A tyrosine on one of the target's helices is the most distinctive residue of this site, with side chains from the binder's first and second helices converging on it. The target is a sequence designated glutathione peroxidase, and the binder is a 64-residue, three-helix minibinder.

Target sequence: MNRNKKGVMPEITREVYKNVKKYDRQQFAGFCTDLYKYGYEDGRESVPGVELEEIMTAVANARGVGKRTLDNIRDCVEQLFRKDEENG

Starting binder: MDEEIVEKVIDLSEEILEEAEEGSEEALRFASQITHFAGYIEARVGPEAAEEFVRVISRAFEEQ

A model of the two together, with the target as the first chain:
Amino acid sequence: MNRNKKGVMPEITREVYKNVKKYDRQQFAGFCTDLYKYGYEDGRESVPGVELEEIMTAVANARGVGKRTLDNIRDCVEQLFRKDEENG
Amino acid sequence: MDEEIVEKVIDLSEEILEEAEEGSEEALRFASQITHFAGYIEARVGPEAAEEFVRVISRAFEEQ
Repeated sequence: MNRNKKGVMPEITREVYKNVKKYDRQQFAGFCTDLYKYGYEDGRESVPGVELEEIMTAVANARGVGKRTLDNIRDCVEQLFRKDEENG
Repeated sequence: MDEEIVEKVIDLSEEILEEAEEGSEEALRFASQITHFAGYIEARVGPEAAEEFVRVISRAFEEQ
């Protein structure tokens, strides 16, 4: 999967979805590993524009996620960042 | 990169798509964003924080 912009998760287009839908387990694992690696590289390079609110906005645009689930995720992620700031 | 955390994220992503019944485009987008963010957290905070993030998402998803 090609990346258009650092600090932003690659766009999941309809064509990407159609391809991933056909993946076997090994292909799907590779897809996820690539995404993880992109995030890791962004974090290691301290790429601007990756903030909690930007990530929550992107997650909120995921229509497959229910409203209650979104609220729970936001609370949990905010708590993680607060713990890190406090201890770290 | 911690390969054990990556494996857990793969498992979580499969569960998210499976629970969406149709493997919807939106479910894939959510799983992809969670995966990308988990990698970001590992690099910025550490592997323990990334693992906690994945566990928290998994729990919240199951309790919706």

All structures and effects described here come from a computational model, and real binding may differ. Each design introduces one or more replacements into the template, the best binder so far, and is compared with it. The starting binder is the first template.

## Design 1: L28M

Set against the template, the L28M variant is indistinguishable in predicted binding. Binder L28, in helix 2, lies against target I12, Y17, V20 and F31. Methionine keeps all but F31, which suggests that this hydrophobic patch accepts either aliphatic shape. The template keeps leucine.

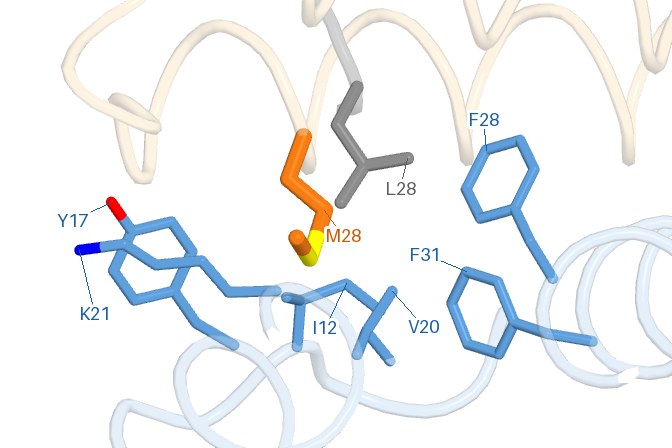
L28M near target I12, Y17, V20 and F31, with the old side chain in gray, the new one in orange and target residues in blue. Only one of the repeated predictions is pictured each time, with dashes for its possible hydrogen bonds; the description keeps to bonds found in a majority of the models.

## Design 2: H36Y

Computationally, the binder carrying H36Y binds comparably to the template. Binder H36, in helix 2, contacts target M9, Y38 and G39 and hydrogen-bonds to target D42. Tyrosine preserves these interactions, and its longer side chain also reaches target V50. The extra contact brings no evident gain, and the template is unchanged.

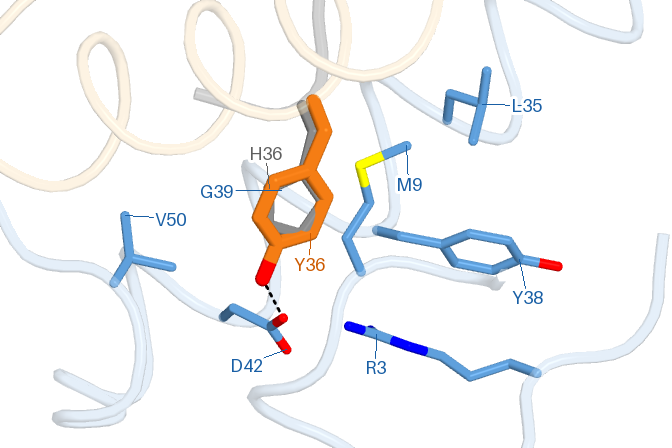
H36Y with target M9, Y38, G39, D42 and V50.

## Design 3: V9T and F53L

For V9T with F53L, predicted binding is improved. In helix 1, threonine only grazes target Y36, against which valine rested. In helix 3, leucine contacts target L80, whereas phenylalanine contacted target V77. Elsewhere, binder F37 gains target L80, binder E26 reaches target N61, and binder Y40 trades contact with target V50 for a hydrogen bond to target D84.

The smaller leucine may let the binder settle differently against the target's last helix, but neither replacement can be credited separately. Both enter the template.

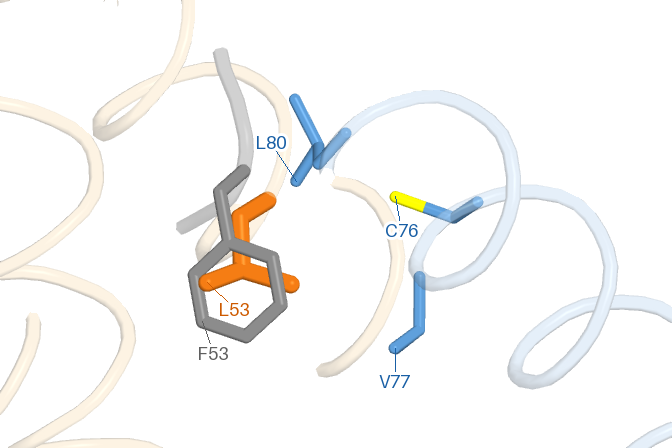
F53L with target C76, V77 and L80.

## Design 4: A43G

The computed verdict on A43G is detrimental. Binder A43, late in helix 2, fits against target Y40, G43 and R44, which glycine hardly reaches. The hydrogen bond from binder H36 to target D42 also disappears. Losing the methyl group probably loosens a close fit, and glycine tends to destabilize helices. Alanine is retained.

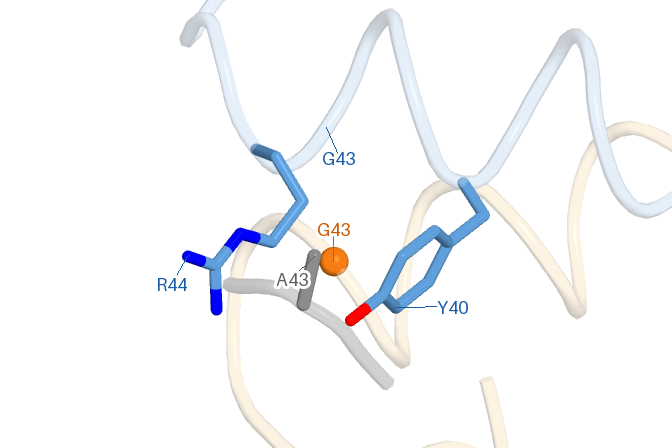
A43G with target Y40, G43 and R44.

## Design 5: I10V

In silico, I10V should not appreciably alter affinity. Binder I10, in helix 1, meets target F28, A29 and C32, and valine reaches the same residues. The additional carbon of isoleucine appears dispensable, but removing it offers no advantage, so the template stands.

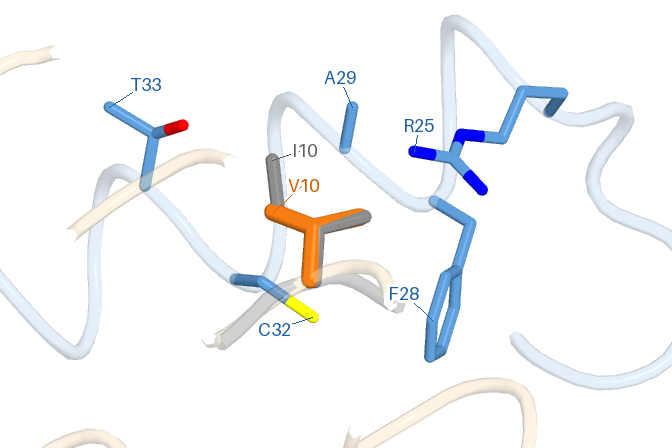
I10V with target F28, A29 and C32.

## Design 6: I10T and A43G

With I10T and A43G together, the model indicates probably looser binding. Threonine keeps the contacts with target F28, A29 and C32, although it brings a hydroxyl to a largely nonpolar surface. Glycine again falls short of target Y40, G43 and R44. Since A43G alone is unfavorable, it could account for the result, leaving the effect of threonine unresolved. Neither is adopted.

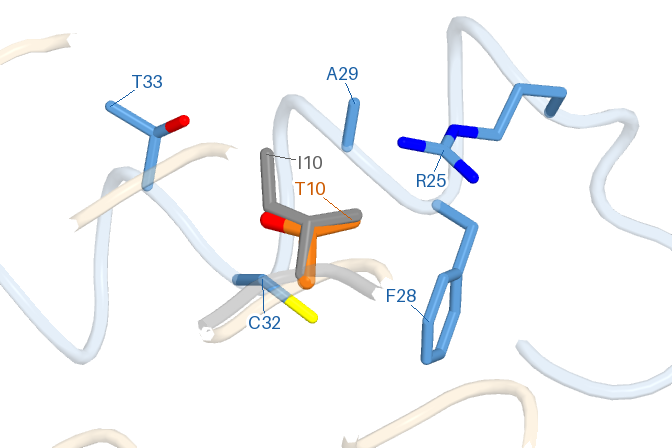
I10T with target F28, A29 and C32.

## Design 7: E63N

The E63N variant matches the template in predicted binding. Neither glutamate nor asparagine at this position, at the end of helix 3, holds a steady contact with the target, so the charge seems to matter little. Binder Q64 gains a hydrogen bond to the backbone of target V65 without evident benefit. The template keeps glutamate.

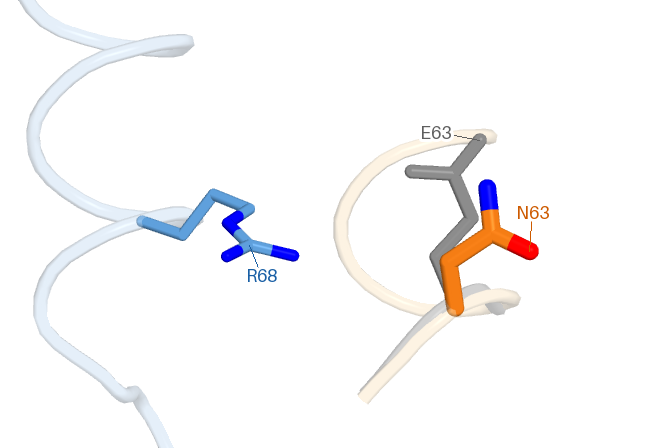
E63N with target R68.

## Design 8: G39N

Computationally, the binder carrying G39N compares very unfavorably with the template. Binder G39, in helix 2, lightly touches target Y36, G39 and Y40. With asparagine, the model cannot place the binder reliably, so no new contacts can be described. The likely explanation is that the two helices approach too closely here to admit the side chain. Glycine stays.

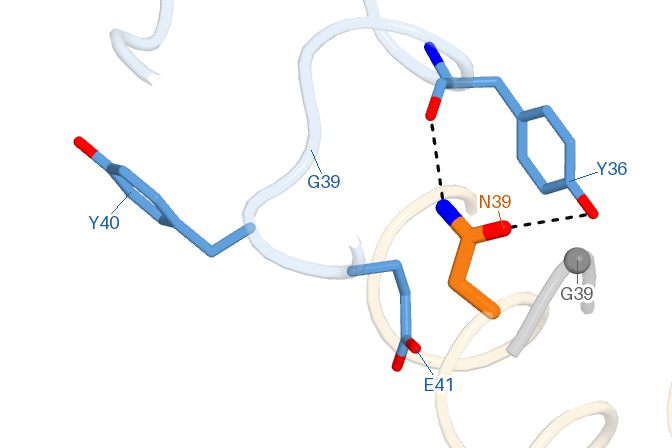
G39N with target Y36, G39, Y40 and E41.

## Design 9: V45F

For V45F, predicted binding is weakened. Binder V45, at the end of helix 2, touches target K83, whereas phenylalanine lies against target L80, F81 and D84. Meanwhile, binder F37 loses target L80 and binder Y40 loses its hydrogen bond to target D84. The bulky ring may therefore gain its contacts at its neighbors' expense. It is not carried forward.

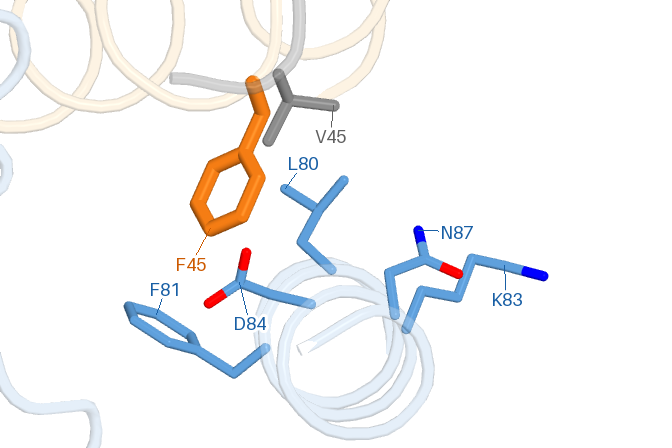
V45F with target L80, F81, K83 and D84.

## Design 10: V6I and F37V

The model judges V6I with F37V detrimental. In helix 1, isoleucine keeps valine's contacts with target T33 and Y36. In helix 2, binder F37 spans a hydrophobic patch of target I55, V77, L80 and F81, of which valine reaches only I55. This lost coverage is the more plausible cause, although the pair does not isolate it. The template is unchanged.

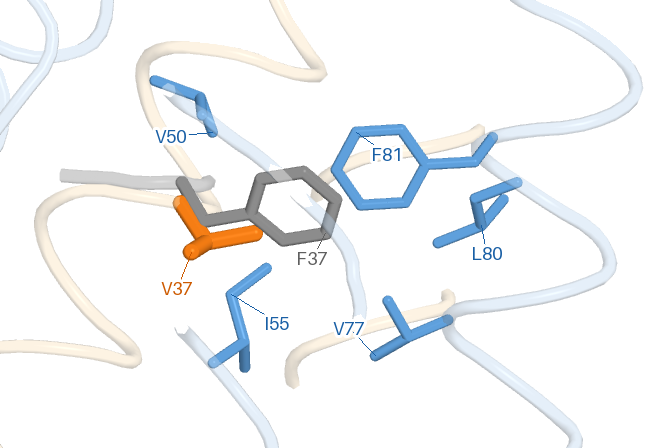
F37V with target I55, V77, L80 and F81.

## Design 11: F37M

In silico, F37M should lower affinity. Methionine retains target I55, V77 and F81 but loses L80, and binder Y40 no longer rests against target D84. Hydrophobicity alone appears insufficient, perhaps because a flexible chain fills the patch less well than a broad, rigid ring. Phenylalanine is kept.

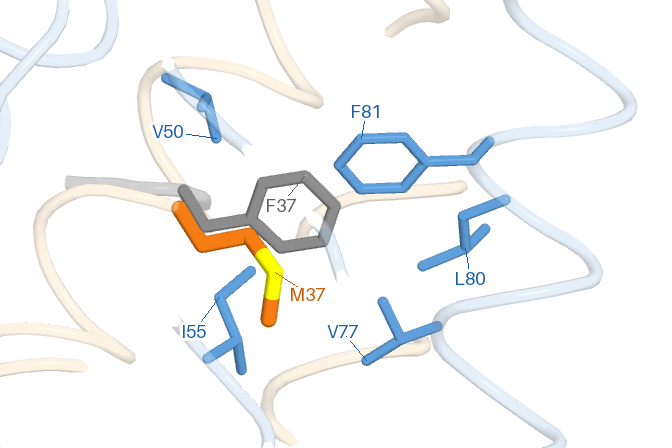
F37M with target I55, V77, L80 and F81.

## Design 12: E14S and Y40I

The combination of E14S and Y40I is predicted to bind more loosely. Binder E14, in helix 1, forms a salt bridge with target R25 and contacts target F28; serine is uncharged and scarcely reaches either. Binder Y40, in helix 2, contacts target G39, D42, G43 and P48 and hydrogen-bonds to target D84. Isoleucine keeps only the contact and backbone hydrogen bond with target G39. Either loss could be responsible, and both replacements are dropped.

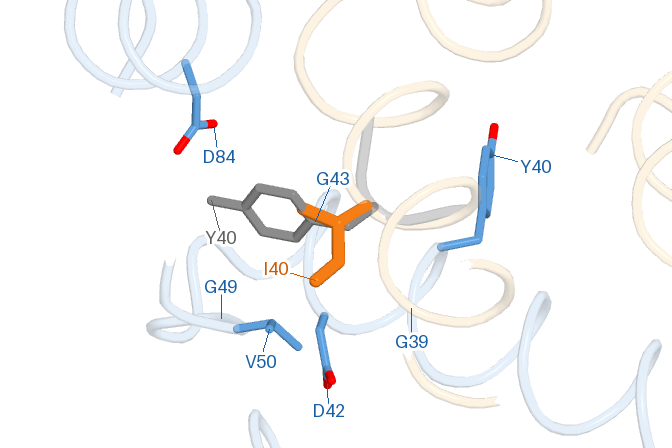
Y40I with target G39, D42, G43 and D84.

## Design 13: H36Y

Set against the current template, the H36Y variant is far superior in predicted binding. Tyrosine keeps histidine's contacts with target M9, Y38 and G39 and the hydrogen bond to target D42. It also extends to target G49 and V50 and hydrogen-bonds to the G49 backbone. Elsewhere, binder R29 gains target A58 and binder F30 gains target I55, while binder L28 loses target F31.

The same replacement is neutral in design 2, which lacks V9T and F53L and makes no bond to target G49. One or both of those replacements may position the binder so that the tyrosine hydroxyl can reach this loop. H36Y joins the template.

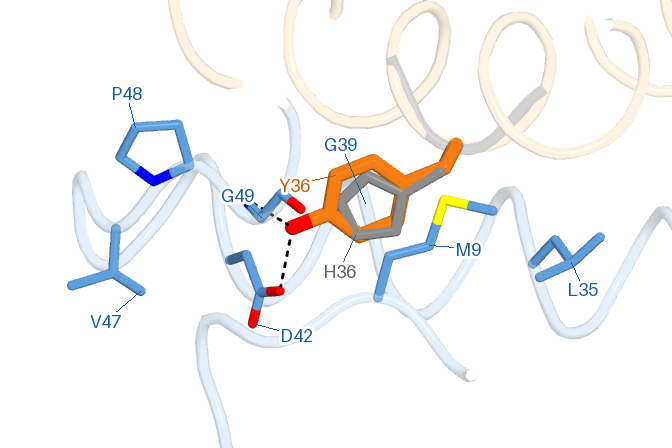
H36Y with target M9, G39, D42, P48 and G49.

## Design 14: E26D and A43G

Computationally, E26D with A43G binds much less favorably than the template. Binder E26, early in helix 2, touches target N61, while the shorter aspartate has no steady partner. Glycine once more loosens the fit against target Y40, G43 and R44. The drop is larger than for A43G alone, but the template has also changed, so the difference cannot be assigned to aspartate. Neither is retained.

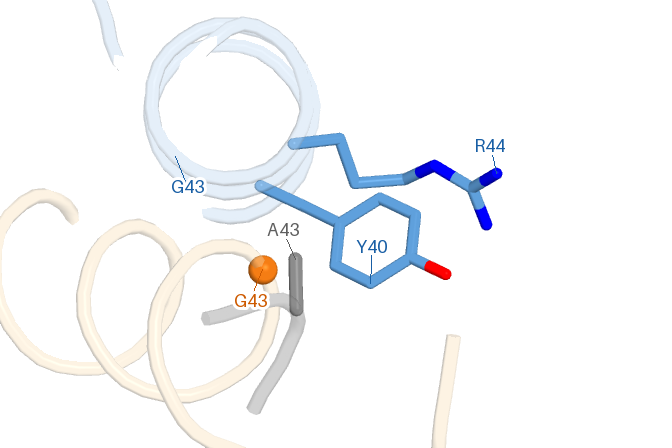
A43G with target Y40, G43 and R44.

## Design 15: F61Y

For F61Y, predicted binding is greatly weakened. Both rings, in helix 3, contact target V65, so the local contacts do not explain the result. In helix 2, binder R29, F30 and Q33 lose target A58, I55 and V50, respectively. The added hydroxyl may be poorly accommodated and shift the binder. The template keeps phenylalanine.

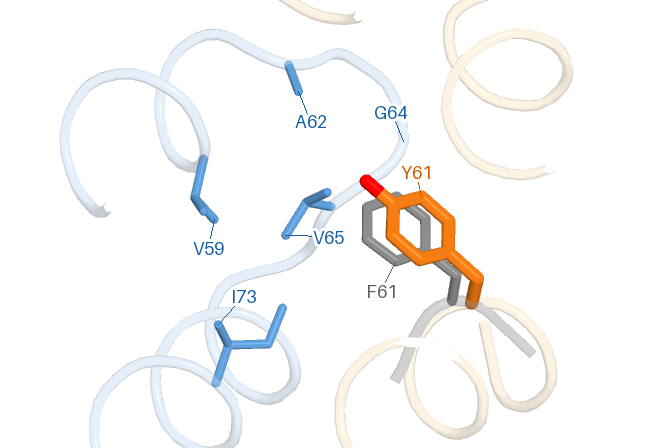
F61Y with target V59, A62, V65 and I73.

## Design 16: E14I and A60W

The computed verdict on E14I with A60W is strongly detrimental. Isoleucine still touches target R25 and F28 but cannot form the salt bridge. In helix 3, tryptophan exchanges alanine's contact with target I73 for contacts with target V65 and T69, including a hydrogen bond to T69. The lost charge, the added bulk or both may outweigh that bond. The pair is discarded.

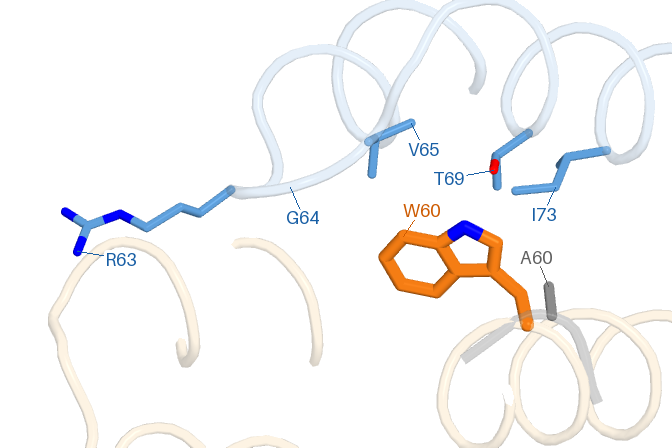
A60W with target V65, T69 and I73.

## Design 17: F37Y and Q64N

In silico, F37Y with Q64N should lower affinity sharply. Binder F37 here contacts target V50, V77, L80 and F81, whereas tyrosine touches only target V50 and I55. At the binder's C-terminus, the shorter asparagine loses glutamine's hydrogen bond to the backbone of target G64. A hydroxyl may suit the hydrophobic patch poorly, though the two effects cannot be separated. The template stands.

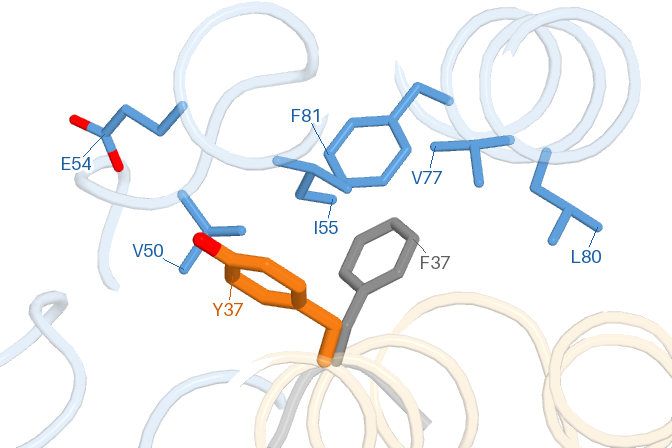
F37Y with target V50, I55, V77, L80 and F81.

## Design 18: S24D

The model points to looser binding for S24D. Binder S24, in the loop between helices 1 and 2, hydrogen-bonds through its backbone to target Y17. Aspartate loses this bond and contacts target R63, while binder E22 gains a salt bridge with target K21. The loop appears to rearrange, and its new contacts with basic residues evidently do not compensate. Serine is retained.

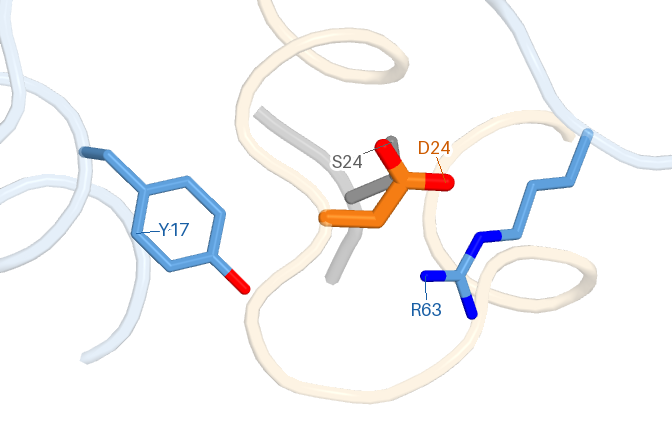
S24D with target Y17 and R63.

## Design 19: Q33N

Set against the template, the Q33N variant is far inferior in predicted binding. Binder Q33, in helix 2, contacts target M9, V50 and I55, whereas asparagine reaches only M9. Binder R29 also loses target A58. Both side chains are amides, so glutamine's additional methylene probably supplies the reach needed to span these hydrophobic residues. Glutamine stays.

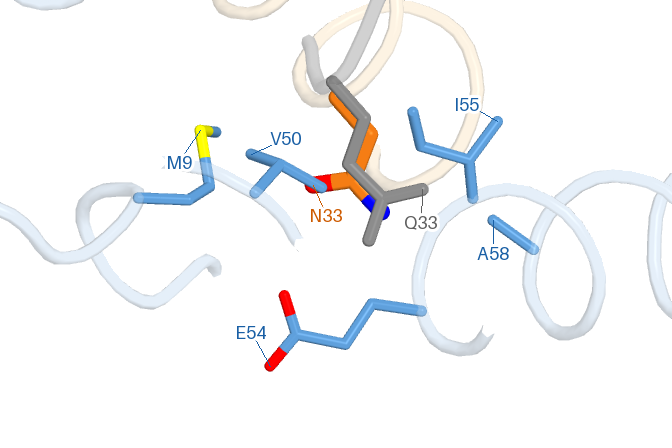
Q33N with target M9, V50 and I55.

## Requirements of the site

The best binder is design 13, which carries V9T, F53L and H36Y. It is predicted to bind far better than the starting binder, and its interface is modelled with confidence.

Final binder: MDEEIVEKTIDLSEEILEEAEEGSEEALRFASQITYFAGYIEARVGPEAAEELVRVISRAFEEQ

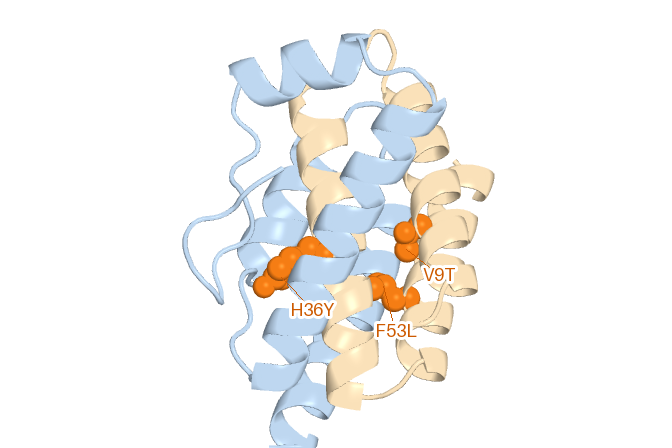
The final complex, with the target in pale blue, the binder in pale orange and side chains that differ from the start as orange spheres.

The predictions favor an interface centered on binder helix 2. They prefer tyrosine at binder position 36, bonded to target D42 and the G49 backbone, although its advantage appears only alongside T9 and L53. Binder position 37 is best served by phenylalanine on the hydrophobic patch around target V77, L80 and F81, and position 33 by the length of glutamine. Where helix 2 runs close to the target, the favored residues are small: glycine at binder position 39 and alanine at 43.

Around this core, the predictions support keeping binder S24, V45 and F61. They also support binder E14, paired with target R25, and binder Y40, bonded to target D84, though the evidence for these comes only from combined replacements. Binder positions 10 and 28 tolerate conservative hydrophobic changes, and position 63 can lose its charge.

The changes to avoid, on these predictions, are added bulk at binder positions 39 and 45, shorter side chains at 33 and 43, a nonaromatic residue at 37, aspartate at 24, and a ring hydroxyl at 61 and possibly 37. New contacts at a replaced residue do not by themselves signal better predicted binding, since they often come with losses elsewhere along helix 2.